Engineer: The target is a bacterial transposase family protein, possibly one domain of it: MELNGYRLLLPEGTLDYFDLVDVKESVNEVVFYLEEKNIVPEKYTDQDIESKGFYAPVIVQDFPLRGKKVFLNIRRRRWLLKKHNEYISRNWRMVAEGTRMTQDFASFLKELY

The starting design is an 88-residue minibinder: GRKVIYLPANEENEADAIEQARDALEDAVASGEAIVVTITVSANPSSGDVVFAAQDLVDKLQNRGVDNITLELTRDGDELRITITVEQ

Co-folded model of the target and the binder:
Amino acid sequence: MELNGYRLLLPEGTLDYFDLVDVKESVNEVVFYLEEKNIVPEKYTDQDIESKGFYAPVIVQDFPLRGKKVFLNIRRRRWLLKKHNEYISRNWRMVAEGTRMTQDFASFLKELY
Amino acid sequence: GRKVIYLPANEENEADAIEQARDALEDAVASGEAIVVTITVSANPSSGDVVFAAQDLVDKLQNRGVDNITLELTRDGDELRITITVEQ
């Protein structure tokens, strides 16, 4: 598939928590579209919880690839904890810690948190 | 037209910059107006708290039903730019 080659360019561990759903490449830039998997945060796995779609995308500029700018369009998922009528989500720190990204990308994400 | 706000931040005024961003976003949402809020900080580990705070502002608005909002994180040399956009 067209996306398989691009998966190899993502930092190690990214695809443990995110699906790569599209890549848009132009002359000057590449945009990776990532959507968080519907994996309920461990703290809430025994509770009545429902996926409630995605937050607005966060667009993160990453280090250039072969002279092109690289952007990650990241859609984080939210869940409704029905007992408390409360939205929950994973934050940036959890993503960085769980993905085992390369030093360049992981350092960028860890510094943002 | 479209309101644009620039908020240069450093270790001494980070809380004020976030508070101003929050107030501006809340006002724009209440008024139904478009806005762009840009916070700039040094691109270093201490700036992570500002990024988290900005993301929290956007998440809270989204939880209240604001769905025409985006956040961009870009880097220009040693500067990190946090841009929050609310469309009409």

How does it sit?

Analyst: All structures and changes in binding here are computed, not measured. The binder's third strand pairs with a target strand, L71 and L73 making backbone hydrogen bonds to target I59 and Q61. On its second helix, Q55, D59, Q62 and N63 meet target Y55, R76, R78 and Y87, while D49 forms a salt bridge with target R93.

Engineer: Take the binder mutations F52Q/T70V/R75L. F52 grazes target N91 and R93, T70 grazes target P57, and R75 target Q61.

Analyst: The predicted effect is positive, making this the running best. The binder repositions: Q52 rests against target N91, V70 against I59 and L71 against V58. L75 meets target M101 and hydrogen-bonds through backbone to Q61. Added nonpolar contact may help, though no mutation can be credited alone.

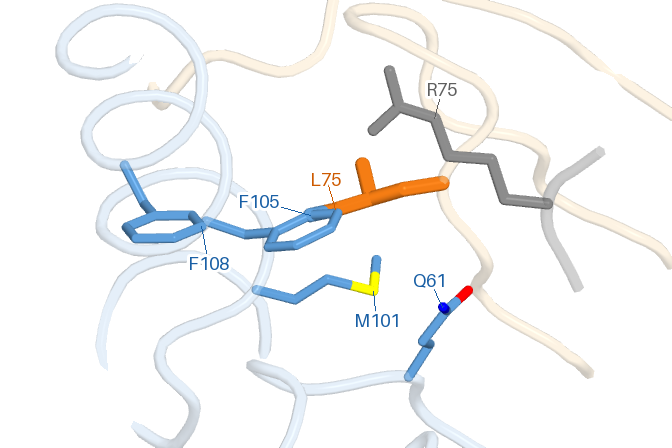
R75L near target Q61, M101 and F105, with the old side chain gray, the new one orange and target residues blue. Only one of the repeated predictions is pictured each time, with dashes for its possible hydrogen bonds; the text follows the consensus of the predictions, so the two can differ.

Engineer: What about Q62T/L71R/L80K? Q62 lies against target Y55 and A56, hydrogen-bonding to the latter's backbone. L71 covers target V58, and L80 is off the interface.

Analyst: It scores far below the running best, with no reliable docking. Arginine plausibly suits the nonpolar site by target V58 poorly, but the other mutations may contribute.

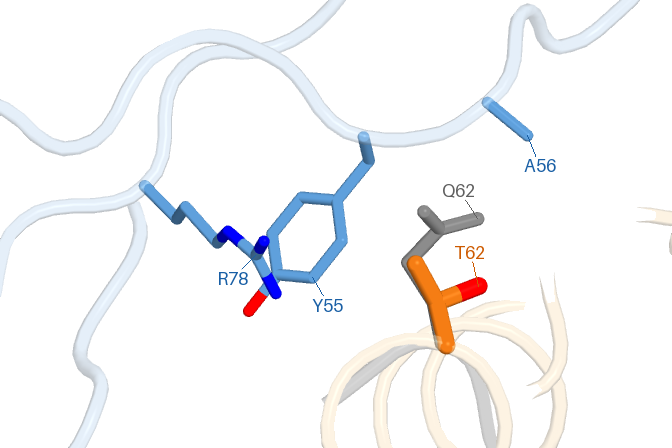
Q62T laid onto the earlier design's pose, with target Y55, A56 and R78.

Engineer: And N63L/E72D/L73M? N63 hydrogen-bonds to target Y55 and R78 and touches Y87. E72 leans on target I59, L73 on target V60.

Analyst: This is a far poorer predicted binder, and its placement is uncertain. Leucine cannot make asparagine's side-chain hydrogen bonds, which is one possible cause.

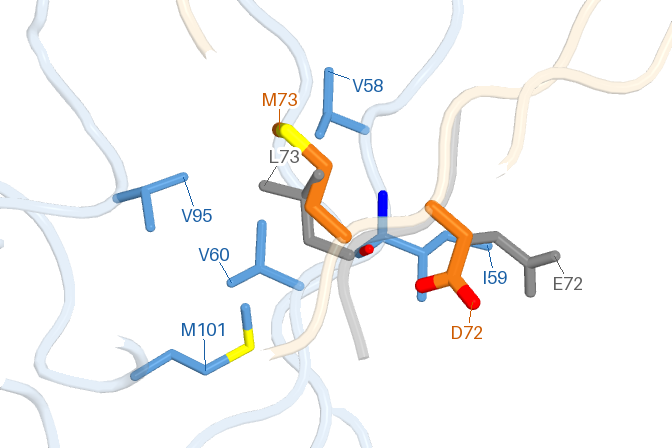
L73M and E72D laid onto the earlier design's pose, with target V58, I59 and V60.

Engineer: Consider D59A/N63E/L75K. D59 touches target Y55 and salt-bridges R76, N63 bonds to target Y55 and R78, and L75 meets target M101.

Analyst: The modelled interaction gets much weaker, and no dependable arrangement emerges. Alanine cannot form the salt bridge, though three contact positions change together.

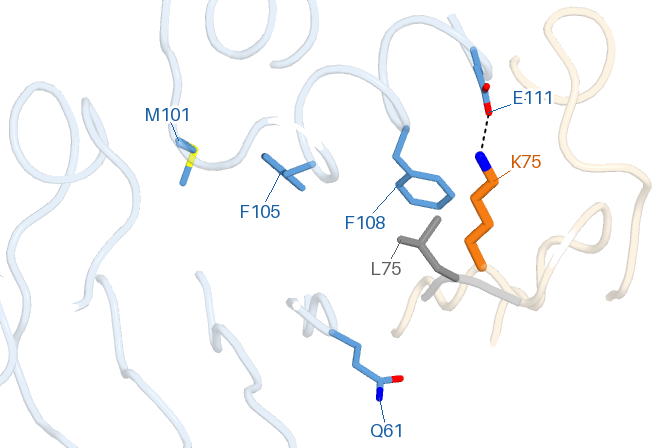
L75K with target Q61, M101 and F105.

Engineer: How does Y6V/L75R fare? Y6 has no regular partner, and L75 contacts target Q61 and M101.

Analyst: Predicted binding is essentially unchanged, so the running best stays. R75 keeps the backbone bond to target Q61 but leaves M101, suggesting that contact is dispensable.

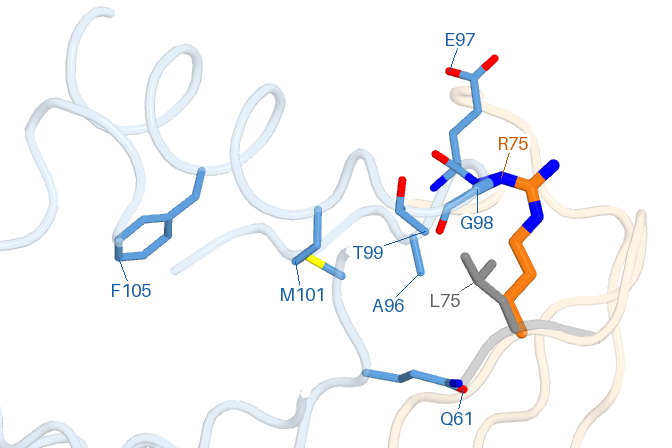
L75R with target Q61, E97 and M101.

Engineer: Suppose N63E/L75K, changing the residue that meets target Y55, R78 and Y87 and the one beside target Q61 and M101.

Analyst: The predicted effect is negative. E63 keeps target Y55 but loses R78 and Y87, and K75 only brushes Q61. Since arginine is tolerated at 75, position 63 is the likelier cause. Adding D59A gave the much poorer variant earlier, so the aspartate matters, at least in this background.

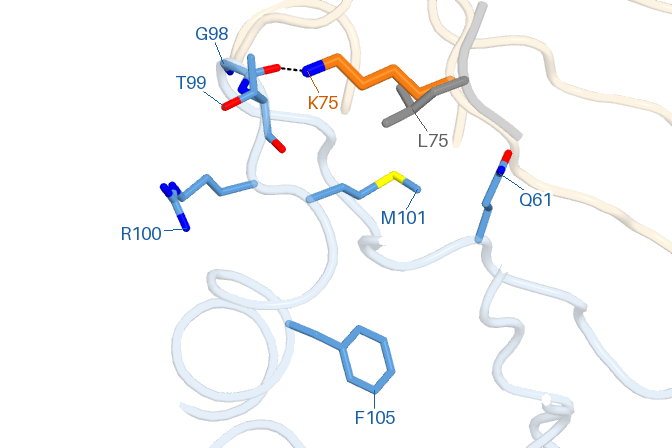
L75K with target Q61, R100 and M101.

Engineer: What happens with N44A/Q55M/L73G? N44 sits in a loop without a partner, Q55 hydrogen-bonds to target R76, and L73 pairs with the target strand and touches V60.

Analyst: It is predicted to destabilize the complex greatly, leaving no trustworthy binding mode. Glycine may loosen the pairing strand, and methionine gives up glutamine's polar amide.

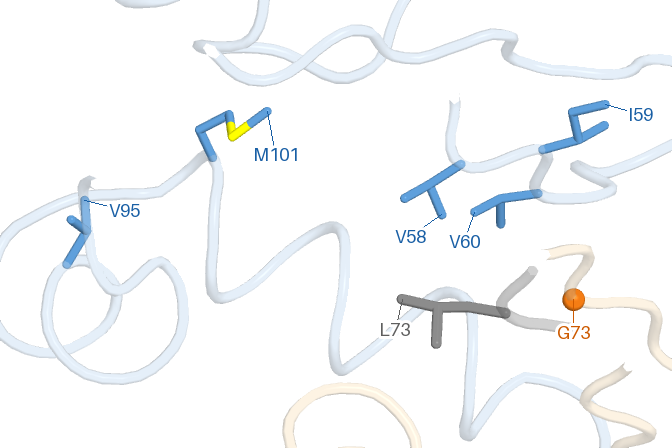
L73G with target V58, I59 and V60.

Engineer: And P45G/V51A/L73A? Of these, only L73 consistently touches the target, at I59, V60 and Q61.

Analyst: The variant scores below the running best. A73 keeps the backbone bonds but loses target V60. The binder moves, Q62 gaining a backbone bond to target R78 and L71 leaving V58. Strand pairing probably needs side-chain packing too, although the helix mutations could matter.

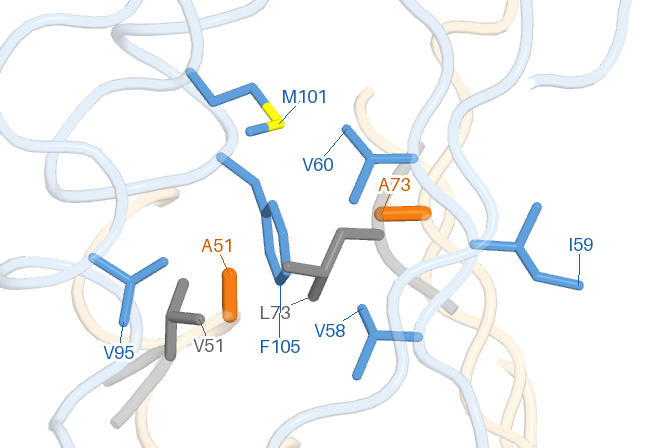
L73A and V51A with target V58, V60 and M101.

Engineer: Take L71F/L75Q, where the leucines touch target V58 and M101 respectively.

Analyst: The modelled interaction gets weaker. F71 retains target V58 and the I59 backbone bond, while Q75 keeps Q61 but loses M101. That loss was tolerated before, so the aromatic ring may fit less well, though the contacts don't show it.

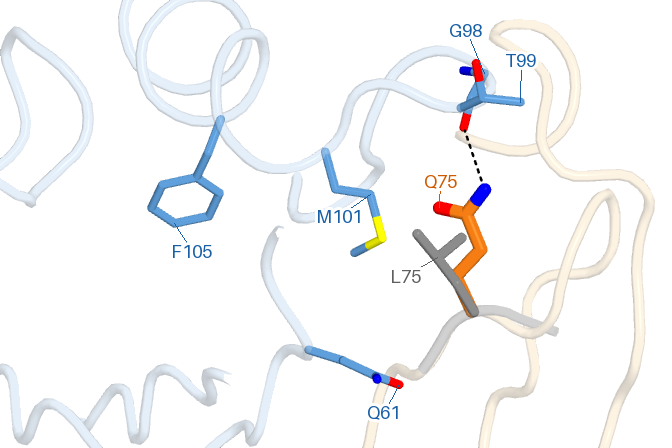
L75Q with target Q61, M101 and F105.

Engineer: What of N44Q/D59T/L71V? N44 has no partner, D59 meets target Y55 and R76, and L71 meets target V58 and I59.

Analyst: That is a poorer predicted binder. V71 keeps its contacts, but T59 makes a neutral hydrogen bond to target R76 in place of the salt bridge. Q62 also loses target A56, and N63 its bond to target R78. The charge may help hold this helix in place.

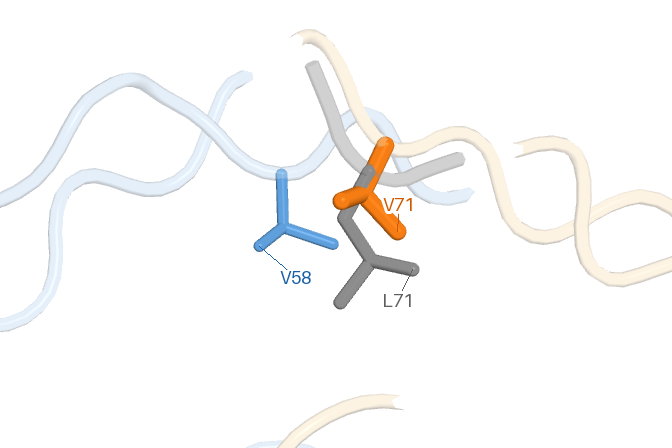
L71V with target V58.

Engineer: How about I69M/L71I/L75R? I69 skims target A56, L71 meets target V58 and I59, and L75 target Q61 and M101.

Analyst: It is predicted to stabilize the complex and becomes the running best. With the binder reseated, I71 adds a backbone bond to target P57, L73 reaches V58, and Q62 bonds to the backbone of target F54. M69 only skims the target, and R75 disengages. Isoleucine favors strand geometry and may improve the pairing, but it isn't tested alone.

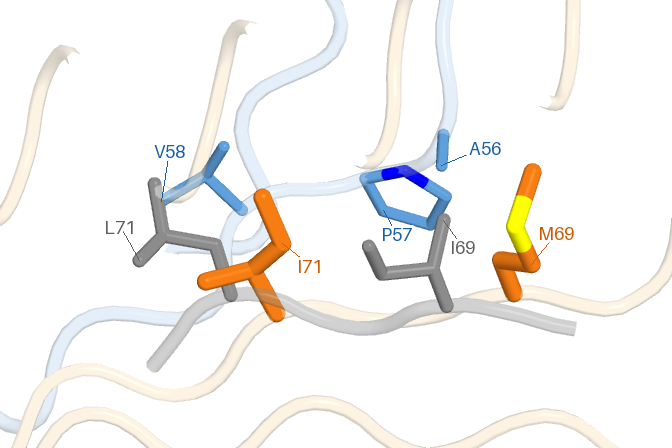
L71I and I69M with target A56, P57 and V58.

Engineer: Then Q62V/T74Q? Q62 touches target Y55 and bonds to the backbone of F54 and A56, while T74 grazes target Q61.

Analyst: This scores above the running best and replaces it. The binder shifts, with V62 against target Y55 and making a backbone bond to R78. Q74 has no lasting contact. A compact nonpolar group may seat better by the tyrosine, making glutamine's hydrogen bonds unnecessary.

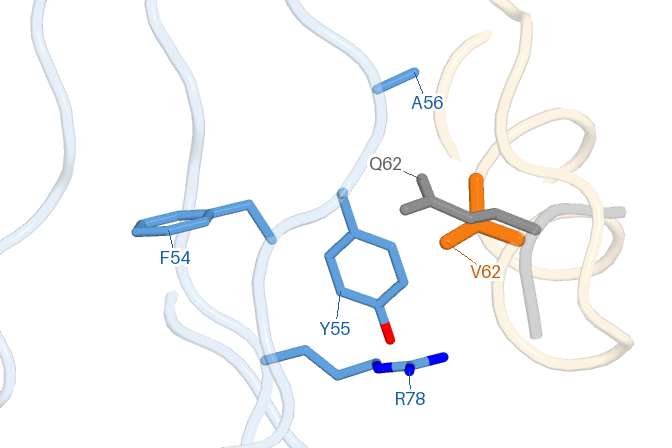
Q62V with target F54, Y55, A56 and R78.

Engineer: Consider N63H/E72D/R75E. N63 meets target Y55, R78 and Y87, E72 lies against target I59, and R75 is free.

Analyst: The predicted effect is strongly negative. Yet H63 and D72 keep the same partners, and E75 just brushes target A96 and E97. Repulsion from E97 is conceivable, but the contacts don't explain so large a drop.

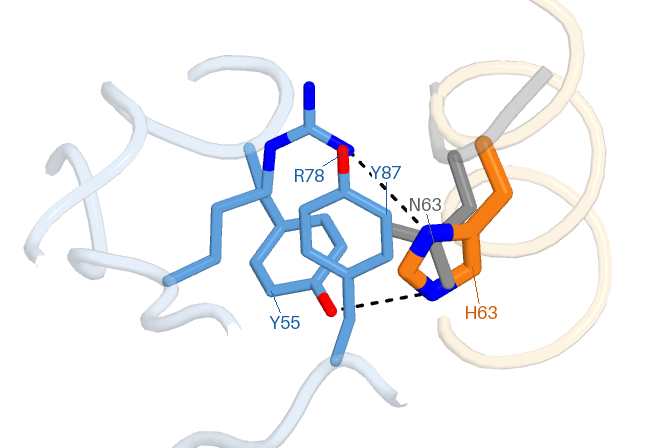
N63H with target Y55, R78 and Y87.

Engineer: And D59F/I71L/L80I? D59 meets target Y55 and R76, I71 pairs with target P57 and I59, and L80 has no partner.

Analyst: It scores far below the running best and has no convincing placement. Earlier designs dock with leucine at 71, so suspicion falls on the bulky, uncharged phenylalanine replacing the salt bridge.

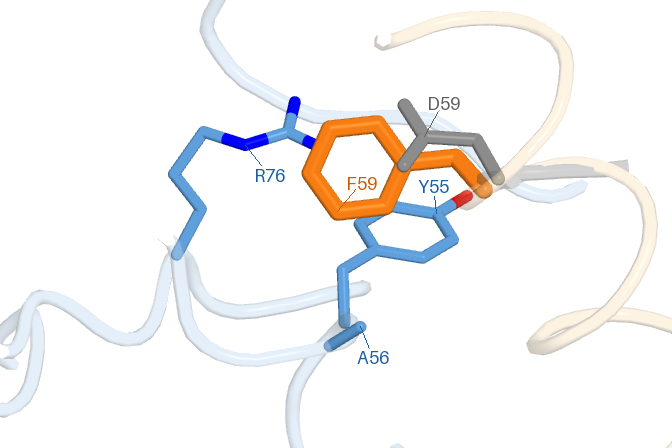
D59F laid onto the earlier design's pose, with target Y55, A56 and R76.

Engineer: What does G48L/I71Y/L73A do? G48 has no partner, while I71 and L73 both touch target V58 and pair with I59.

Analyst: The modelled interaction gets much weaker. Y71 keeps its contacts and L48 grazes target R93, A96 and E97, but A73 loses V58 and its backbone bond to I59. A small residue here again seems to undermine the strand's grip.

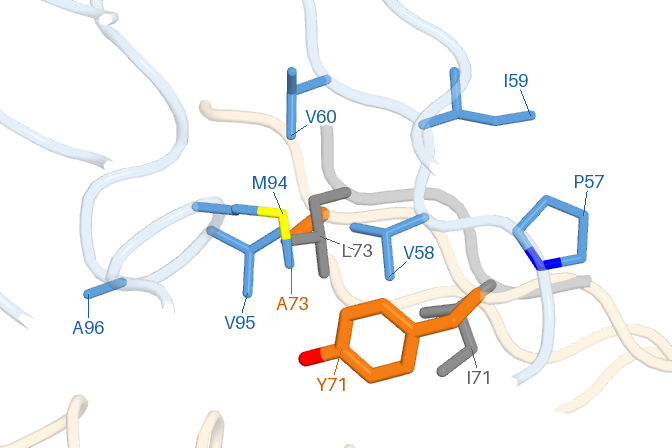
L73A and I71Y with target P57, V58, I59 and V60.

Engineer: Take V62W/L73M/Q74L. V62 meets target Y55 and R78, L73 meets target V58 and I59, and Q74 is free.

Analyst: It is predicted to destabilize the complex. W62 gains target F54 and A56 but loses the R78 bond, M73 adds target V60 and M94, and L74 reaches target F71. The larger groups may fit awkwardly, since the extra contact brings no benefit.

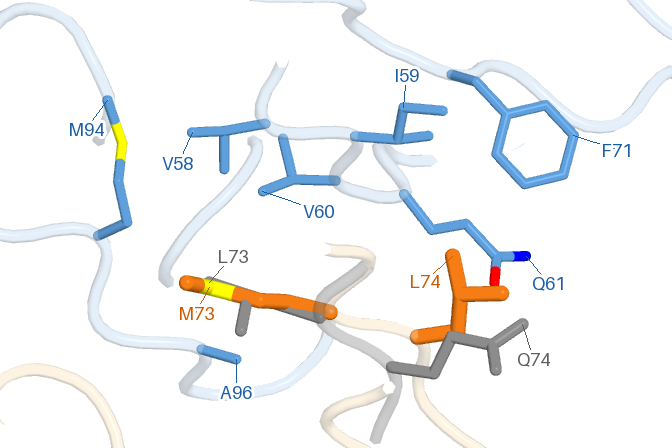
L73M and Q74L with target V58, V60, F71 and M94.

Engineer: And D49L/V51L/E72D? Neither D49 nor V51 now holds a contact, and E72 leans on target I59.

Analyst: This is a much poorer predicted binder. It shifts position, L49 stays unengaged, L51 grazes target L109, and D72 largely slips off I59. Aspartate is shorter and less suited to strands. Every variant carrying E72D fares badly, though always alongside other mutations.

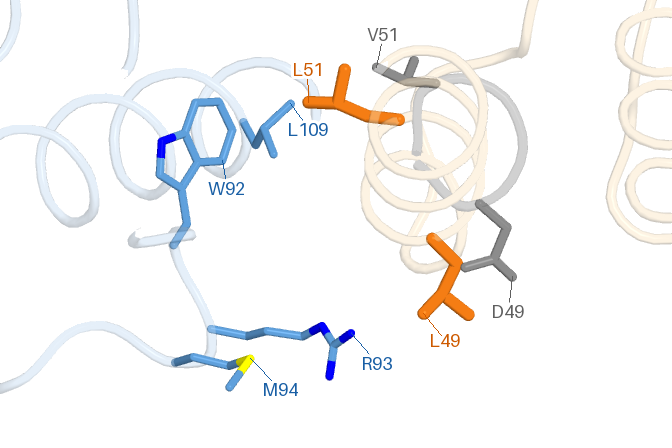
V51L and D49L with target R93, M94 and L109.

Engineer: Which design is best overall?

Analyst: The one carrying F52Q/Q62V/I69M/T70V/L71I/T74Q, with position 75 back at arginine. It scores far above the start, and its interface is confidently predicted: GRKVIYLPANEENEADAIEQARDALEDAVASGEAIVVTITVSANPSSGDVVQAAQDLVDKLVNRGVDNMVIELQRDGDELRITITVEQ

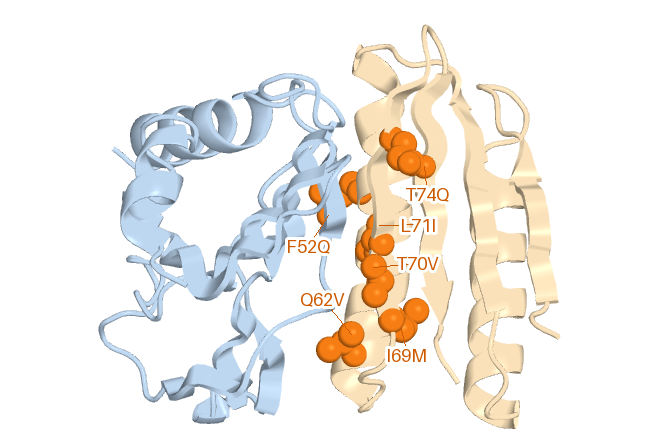
The whole final complex, target pale blue and binder pale orange, with side chains that differ from the start as orange spheres.

Engineer: So what does this target want from a binder?

Analyst: The predictions favor a strand paired along target P57 to I59, with binder I71 and L73 supplying aliphatic side chains against target V58, and V70 and E72 against target I59. On the helix, they favor D59 for the salt bridge to target R76, Q55 beside it, a compact V62 against target Y55, and N63 bonding to target Y55 and R78 while touching Y87. Position 75 accepts leucine or arginine. With the caveat that mutations come in groups, the predictions argue against removing the charge at 59, replacing N63, shortening E72, shrinking L73, placing aromatic or charged groups at 71, or filling 62 with tryptophan.